Redesigning a nanobody against a plasmid stabilization protein

The target is a plasmid stabilization protein from Opitutae: MGFEVILSAQAGRDLESIVRFLAQRNPAAAERLGNALIDDALSLADFPHRGGLLRERPGFRRIVHRPWFVILYRVDETRALVEIVRFWDARQDPAALAGLSLVQE

The starting nanobody, numbered sequentially like the target: QVQLVESGGGLVQAGGSLRLSCAASGSSEILGTMGWYRQAPGKQRELVAAIRLVSSPNYADSVKGRFTLSRDNAKNTVYLQMNSLKPEDTAVYYCNVRNSREYWGQGTQVTVSS

Modelled complex:
């Protein structure tokens, strides 16, 4: 049974904001970035646990779309859902990335 | 799961217009691709138009300039505005959603008479 990836309202706004910011300088690159971020998020349907757990947000995970984009998400095992909570450009707030520390073994 | 509800098909004279809609029922925004395919009798199903959450629509060459695809992300609904219809546009039009899985509508008949 595969997971379904869904998008919170805030994550939708995050993605639109990221794409719009780049589109002011390079519309074609902005479209490619938006599609790539969507593809990374959708890949979590197959590998929902590949992102590391966060120390500061119990139950939340993150992956990085290189070089700078963080995808924050959670997994609902009972409903087989992956909910994308945030998309984030770590360059605009490096302190926020530091606050998203992974749980260490 | 995702269920697709299509509407807006019918019979129209050449040169006329129709507007198709497809609402994806579910809990949250679809971040994948939504769009329309069509299949005329005896022909293969072909892409008409598709759009992602934050991208421009892309269109089959045969419909560019005549058809406009738009998406209401809050409603998970796409609209296909079909203008300057021609008899060769006659087909069953299928809504398609490609998120984590692929979903198809039941199809709606569009018939363009001369």
């Amino acid at each position: 049974m595969g997971f379904e990836v869904i998008l919170s309202a805030q994550a939708g706004r995050d993605l639109e904001s990221i794409v719009r910011f780049l589109a002011q300088r390079n519309p074609a690159a902005a479209e490619r970035l938006g599609n790539a971020l969507i593809d990374d998020a959708l890949s979590l349907a197959d590998f929902p646990h590949r992102g590391g757990l966060l120390r500061e947000r119990p139950g939340f995970r993150r992956i990085v779309h290189r070089p700078w984009f963080v995808i924050l998400y959670r997994v609902d095992e009972t409903r087989a859902l992956v909910e994308i909570v945030r998309f984030w450009d770590a360059r605009q707030d490096p302190a926020a990335l530091a606050g998203l520390s992974l749980v260490q073994e | 799961q995702v269920q697709l509800v299509e509407s807006g098909g019918g019979l129209v004279q050449a040169g006329g217009s129709l507007r198709l809609s497809c609402a994806a029922s579910g809990s949250s925004e679809i971040l994948g691709t939504m769009g329309w395919y069509r299949q005329a009798p005896g022909k293969q199903r072909e892409l008409v138009a598709a759009i992602r959450l934050v991208s421009s629509p892309n269109y089959a060459d045969s419909v560019k300039g005549r058809f406009t695809l738009s998406r209401d992300n809050a409603k998970n609904t796409v609209y296909l505005q079909m203008n300057s219809l021609k008899p060769e546009d006659t087909a069953v039009y299928y809504c398609n959603v490609r998120n984590s899985r692929e979903y198809w509508g039941q199809g709606t008949q569009v018939t363009v008479s001369s």

None of these binders has been made or tested, and all structures and outcomes are computed predictions.

Problem: The binder's Ser56 hydrogen-bonds through its backbone to target Glu31. What comes of changing serine 56 to aspartate?

Solution: Predicted affinity is about the same, and the starting design remains the incumbent. Asp56 only grazes target Glu31, so the original bond seems dispensable.

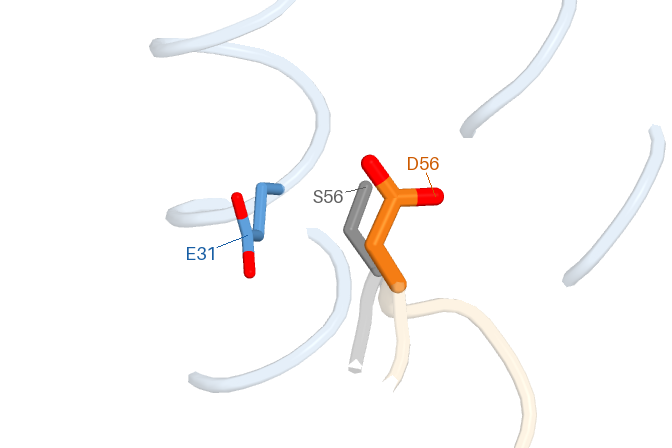
Serine 56 to aspartate by target Glu31, with the old side chain gray, the new one orange and target residues blue. Here and below, any dashes link polar atoms that lie close in one sampled model; the text counts only contacts that most of the models share.

Problem: Besides Ser56's bond, Arg101 hydrogen-bonds to the backbone of target Gly2, and Tyr103 to target Glu4. What if we change serine 56 to histidine, arginine 101 to histidine and tyrosine 103 to arginine?

Solution: The calculation has no real preference. His56 brushes target Glu31, His101 rests on target Gly2, and Arg103 forms a salt bridge with target Glu4. Gains and losses may cancel.

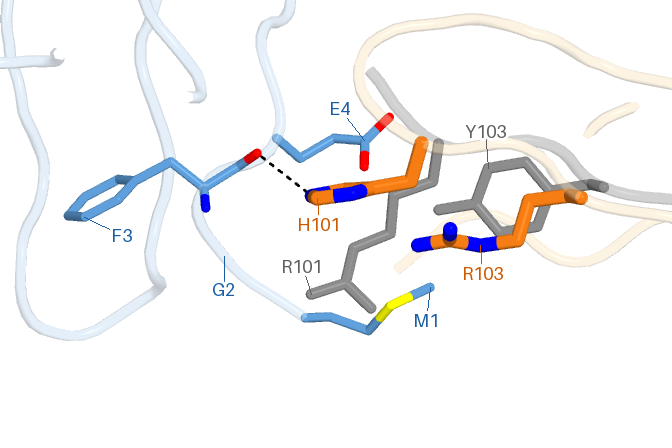
Arginine 101 to histidine and tyrosine 103 to arginine, near target Gly2 and Glu4.

Problem: Asn99 hydrogen-bonds to target Glu4 and the backbone of target Val5, beside the bonds from Arg101 and Tyr103. How does a design fare with asparagine 99 to arginine, arginine 101 to glycine and tyrosine 103 to lysine?

Solution: It is strongly disfavored by the calculation, which cannot place the binder reliably. Three residues that hold the start of the target chain change together, so the cause is unresolved.

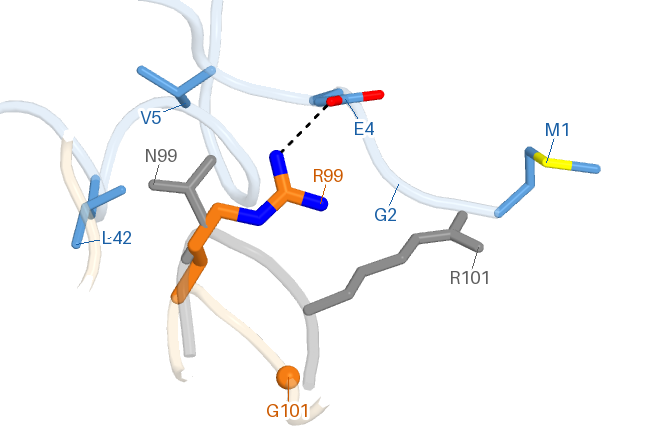
Asparagine 99 to arginine and arginine 101 to glycine, near target Gly2, Glu4 and Val5.

Problem: What about asparagine 99 to lysine alone, at the position bonded to target Glu4 and Val5?

Solution: Predicted affinity decreases sharply, again without a dependable pose. A long, positively charged side chain probably cannot replace an amide against the target's strand, even with a glutamate nearby.

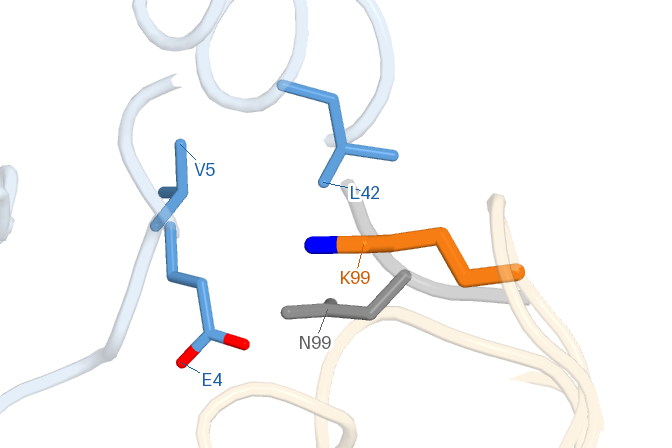
Asparagine 99 to lysine, near target Glu4, Val5 and Leu42.

Problem: Glu29 lies against target Leu7. What does glutamate 29 to methionine do?

Solution: Predicted binding hardly moves. Met29 keeps that contact and adds a hydrogen bond between its backbone and the leucine's, but the contacts do not explain why this brings no gain.

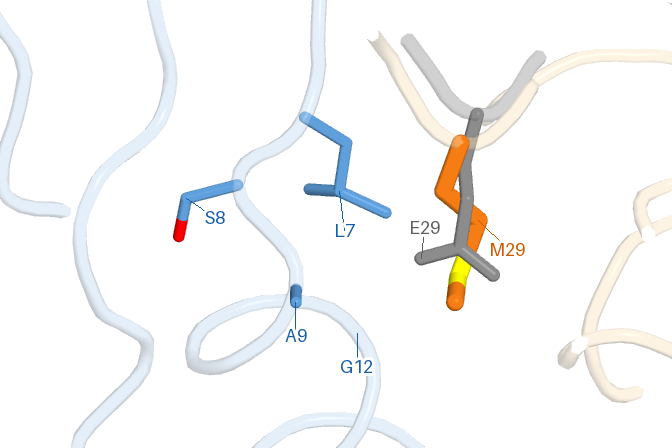
Glutamate 29 to methionine, near target Leu7, Ala9 and Gly12.

Problem: Arg52 forms a salt bridge with target Asp39, bonds to the backbone of target Asn35 and touches target Ile38. Ser55 bonds to target Asn35 and, like Ser56, contacts target Glu31. What follows from arginine 52 to aspartate, serine 55 to glutamine and serine 56 to glycine?

Solution: The design is far inferior by the score, with no trustworthy pose. Putting a negative charge opposite target Asp39 is a plausible cause, though it is not isolated.

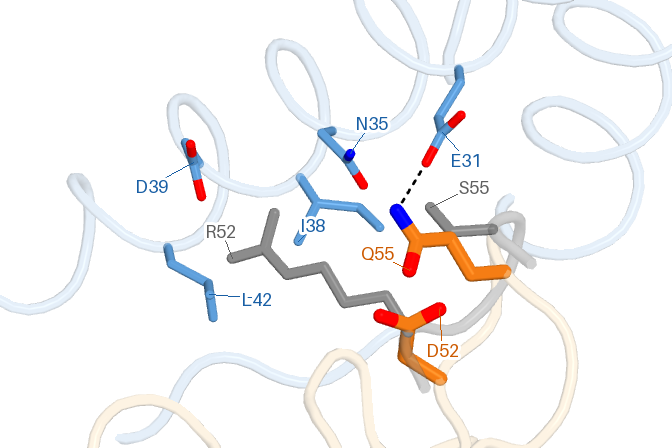
Arginine 52 to aspartate and serine 55 to glutamine, near target Asn35 and Asp39.

Problem: Ser56 and Arg101 bond to target Glu31 and Gly2, respectively. What happens with serine 56 to leucine and arginine 101 to lysine?

Solution: Predicted affinity is essentially unchanged. Leu56 skims target Glu31, and Lys101 makes only faint contact with target Met1, Gly2 and Glu4. Neither original bond appears essential.

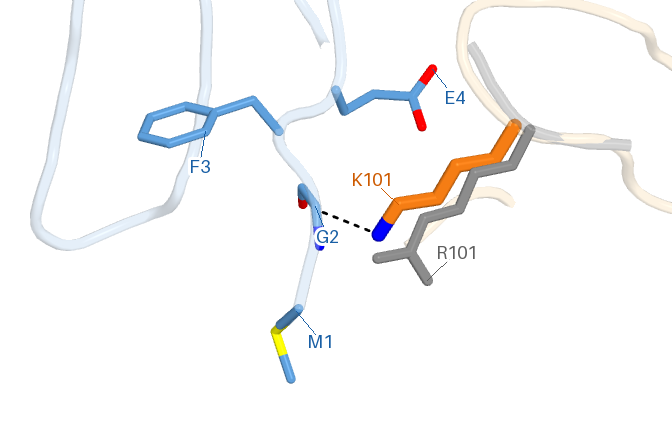
Arginine 101 to lysine, near target Met1, Gly2 and Glu4.

Problem: Leu31 sits against a hydrophobic patch of target Leu7, Ile38 and Leu42. What is the effect of leucine 31 to tyrosine?

Solution: This replacement is predicted to impair binding. Tyr31 keeps the patch, adds target Val5 and Ile6, and hydrogen-bonds to the valine's backbone. However, the binder's Asn99 loses both its hydrogen bonds, suggesting that the ring competes for the same stretch of strand.

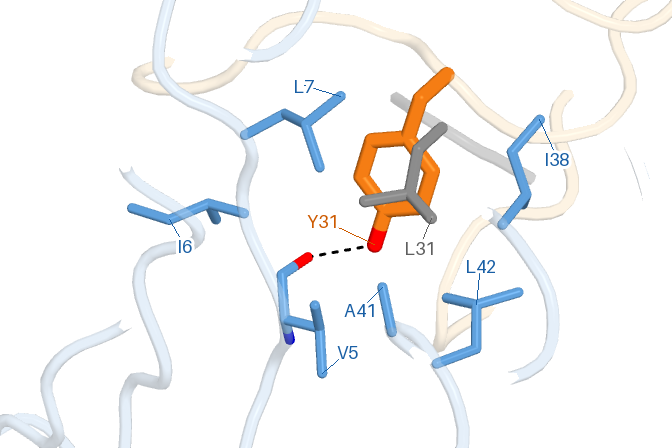
Leucine 31 to tyrosine, near target Val5, Leu7, Ile38 and Leu42.

Problem: Glu29 and Leu31 both touch target Leu7. How do glutamate 29 to tyrosine and leucine 31 to glycine fare together?

Solution: Predicted affinity increases, and this design becomes the incumbent. Tyr29 pairs backbones with target Leu7 and covers it along with target Ala9 and Gly12, while Gly31 nearly leaves the interface. The ring may suit the flat surface these small residues offer, and glycine may relieve crowding, but their shares cannot be separated.

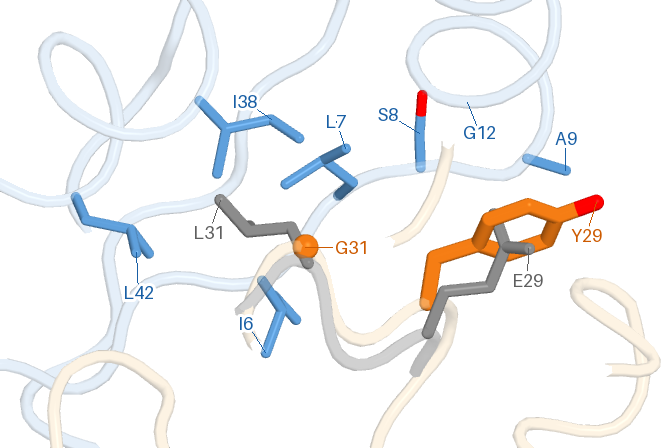
Glutamate 29 to tyrosine and leucine 31 to glycine, near target Leu7, Ala9, Gly12 and Ile38.

Problem: Tyr29 holds those new contacts, Val54 meets target Leu15, Glu16, Val19 and Gly34, and Ser56 bonds to target Glu31. What about tyrosine 29 to valine, valine 54 to tryptophan and serine 56 to lysine?

Solution: The calculation heavily disfavors the combination. Trp54 spreads over target Leu15, Val19, Glu31, Gly34 and Ile38, but Val29 and Lys56 make no lasting contact. Losing the anchor at 29 may outweigh anything tryptophan offers.

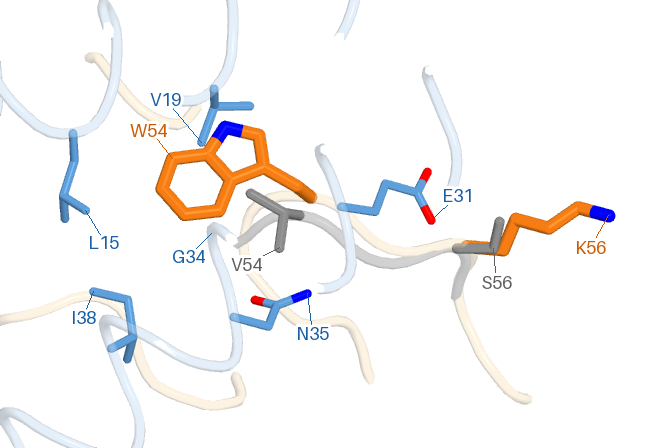
Valine 54 to tryptophan and serine 56 to lysine, near target Val19 and Glu31, with the old binder overlaid on the new pose.

Problem: Arg52 pairs with target Asp39, and Ser55 bonds to target Asn35. What comes of arginine 52 to tryptophan and serine 55 to lysine?

Solution: Predicted affinity decreases steeply, and no credible pose emerges. Tryptophan cannot form the salt bridge and lysine may be too long for serine's place, so either could be responsible.

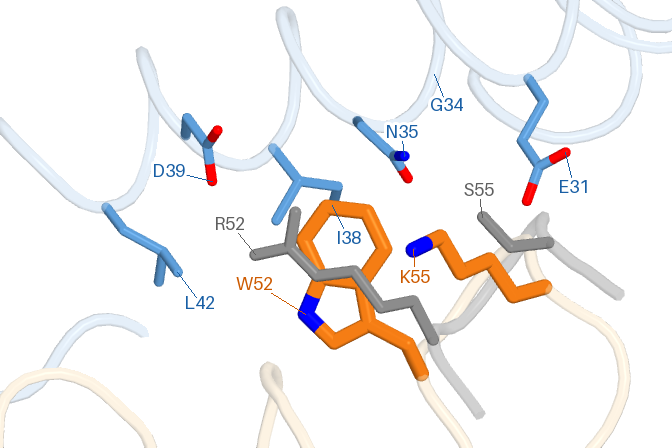
Arginine 52 to tryptophan and serine 55 to lysine, near target Asn35 and Asp39.

Problem: Gly31 just brushes target Leu7 and Ile38, while Ser56 bonds to target Glu31. What if we change glycine 31 to threonine and serine 56 to arginine?

Solution: The pair is predicted to diminish binding. Thr31 bonds to the backbone of target Val5 and touches target Leu7 and Leu42, and Arg56 adds a salt bridge to target Glu31. Yet the binder's Ser100 stops packing on target Val5, and Arg101 loses a salt bridge to target Glu4. As with tyrosine, reaching the strand from position 31 may disturb CDR3, the third binding loop.

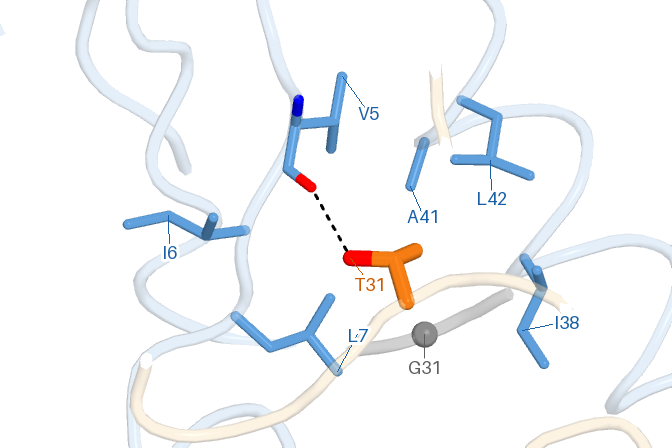
Glycine 31 to threonine, near target Val5, Leu7 and Leu42.

Problem: Val54 rests on the target's helices at Leu15, Glu16, Val19 and Gly34. What does valine 54 to tyrosine do alone?

Solution: It is predicted to improve binding, giving a new incumbent. Tyr54 contacts target Leu15, Val19, Glu31, Gly34 and Asn35, and its backbone bonds to the asparagine. The ring probably fills space left by the target's glycine. The binder also shifts, with Ser28 taking over Tyr29's backbone pairing.

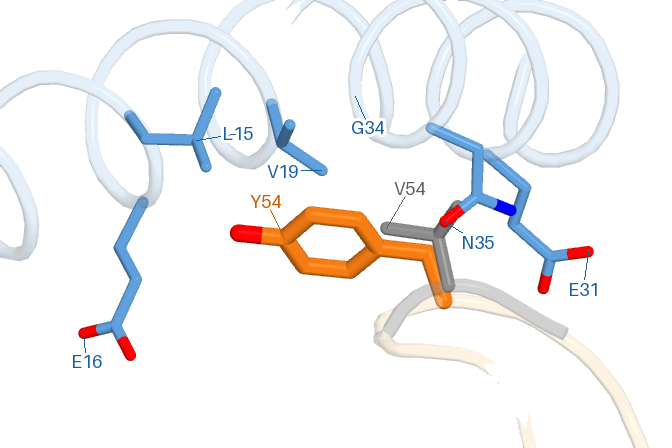
Valine 54 to tyrosine, near target Val19, Gly34 and Asn35, with the old binder overlaid on the new pose.

Problem: Gly32 grazes target Leu42, Tyr54 spans the helices, and Ser100 packs on and bonds to target Val5. How do glycine 32 to valine, tyrosine 54 to threonine and serine 100 to leucine compare?

Solution: The design is level with the incumbent by the score and is not kept. Thr54 retains only target Leu15 and Val19, while Val32 reaches target Ile38 and Leu100 covers target Val5 and Leu42. The added hydrophobic packing may offset the lost ring.

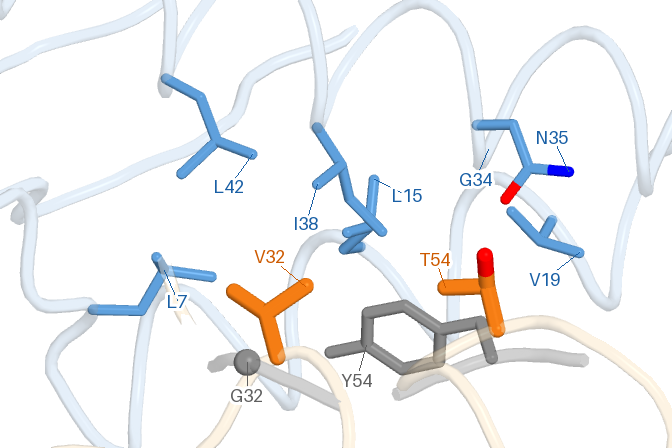
Tyrosine 54 to threonine and glycine 32 to valine, near target Val19 and Ile38, with the old binder overlaid on the new pose.

Problem: Ser28 pairs backbones with target Leu7 and touches target Ser8 and Ala9. Thr33 has no stable contact, and Asn99 bonds to target Val5 and touches target Leu42. What about serine 28 to isoleucine, threonine 33 to valine and asparagine 99 to glutamine?

Solution: The calculation favors this design, which becomes the incumbent. Ile28 makes little contact, Val33 makes none that lasts, and Gln99 preserves asparagine's. The benefit may be indirect, since Tyr29 regains its backbone pairing and Arg101 its salt bridge to target Glu4. No single replacement can be credited.

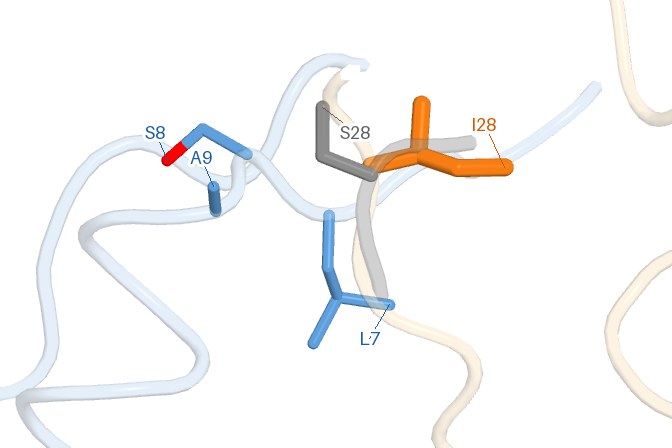
Serine 28 to isoleucine, near target Leu7, Ser8 and Ala9.

Problem: Arg52 pairs with target Asp39, Tyr54 lies on the helices, and Ser100 bonds to target Val5. What follows from arginine 52 to tyrosine, tyrosine 54 to valine and serine 100 to threonine?

Solution: Predicted affinity decreases greatly, leaving the pose uncertain. Earlier designs docked with valine at 54, so suspicion falls mainly on the missing salt bridge, without proof.

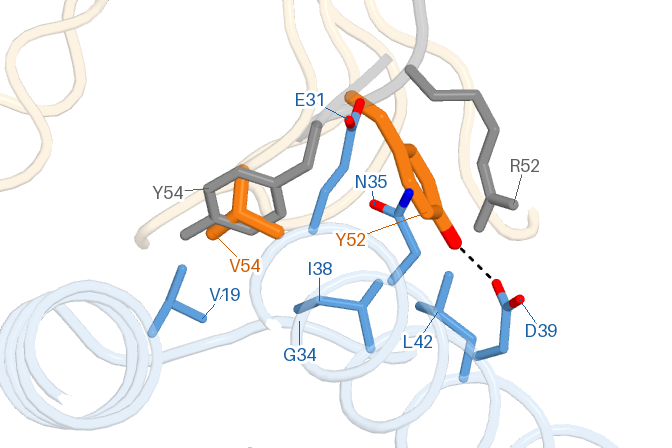
Tyrosine 54 to valine and arginine 52 to tyrosine, near target Gly34, Asn35 and Asp39.

Problem: Leu53 rests against target Ile38. What is the effect of leucine 53 to tyrosine?

Solution: By the score, this design is far inferior. Tyr53 adds target Leu15, but Tyr29 loses its hydrogen bond to target Glu16, and Tyr54 its packing on target Asn35. The extra ring probably displaces both tyrosines.

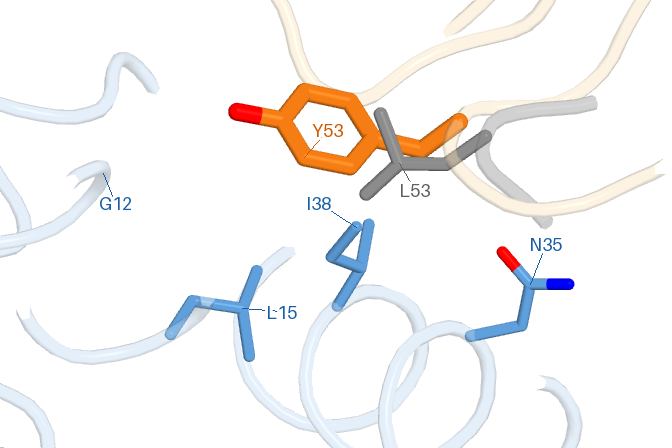
Leucine 53 to tyrosine, near target Leu15 and Ile38.

The best design carries Ile28, Tyr29, Gly31, Val33, Tyr54 and Gln99. It has a confidently modelled interface and is predicted to bind far better than the start: QVQLVESGGGLVQAGGSLRLSCAASGSIYIGGVMGWYRQAPGKQRELVAAIRLYSSPNYADSVKGRFTLSRDNAKNTVYLQMNSLKPEDTAVYYCNVRQSREYWGQGTQVTVSS

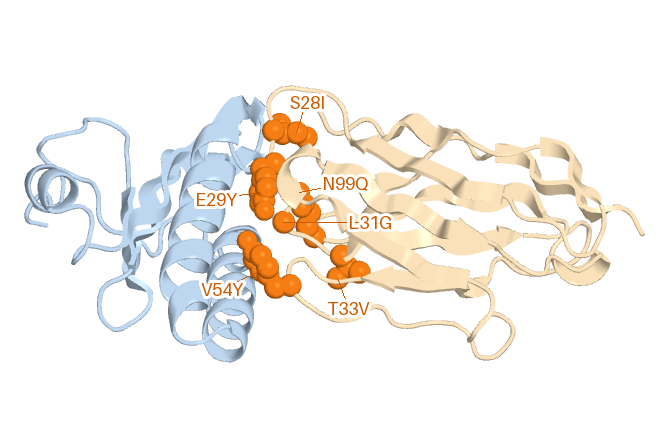
The final complex, with the target pale blue, the binder pale orange and the changed side chains as orange spheres.

The predictions favor a binder that grips both the target's strand and its helices. On the helices, they favor tyrosine at binder position 54 over target Gly34, leucine at 53 against target Ile38, and arginine at 52 opposite target Asp39. Every design without that arginine lost its pose, although each also had other replacements. Ser55 supplies a hydrogen bond to target Asn35.

Along the strand, they favor tyrosine at binder position 29, reaching from target Leu7 to Glu16, together with glycine at 31. A neutral amide at 99 and Ser100 bond to the backbone of target Val5, while the more tolerant positions 101 and 103 offer polar partners to target Glu4.

The calculations argue against a positive charge at 99, a tyrosine at 53, and side chains at 31 that compete for the target's backbone. Extra contacts are a poor bargain when they cost neighboring residues theirs.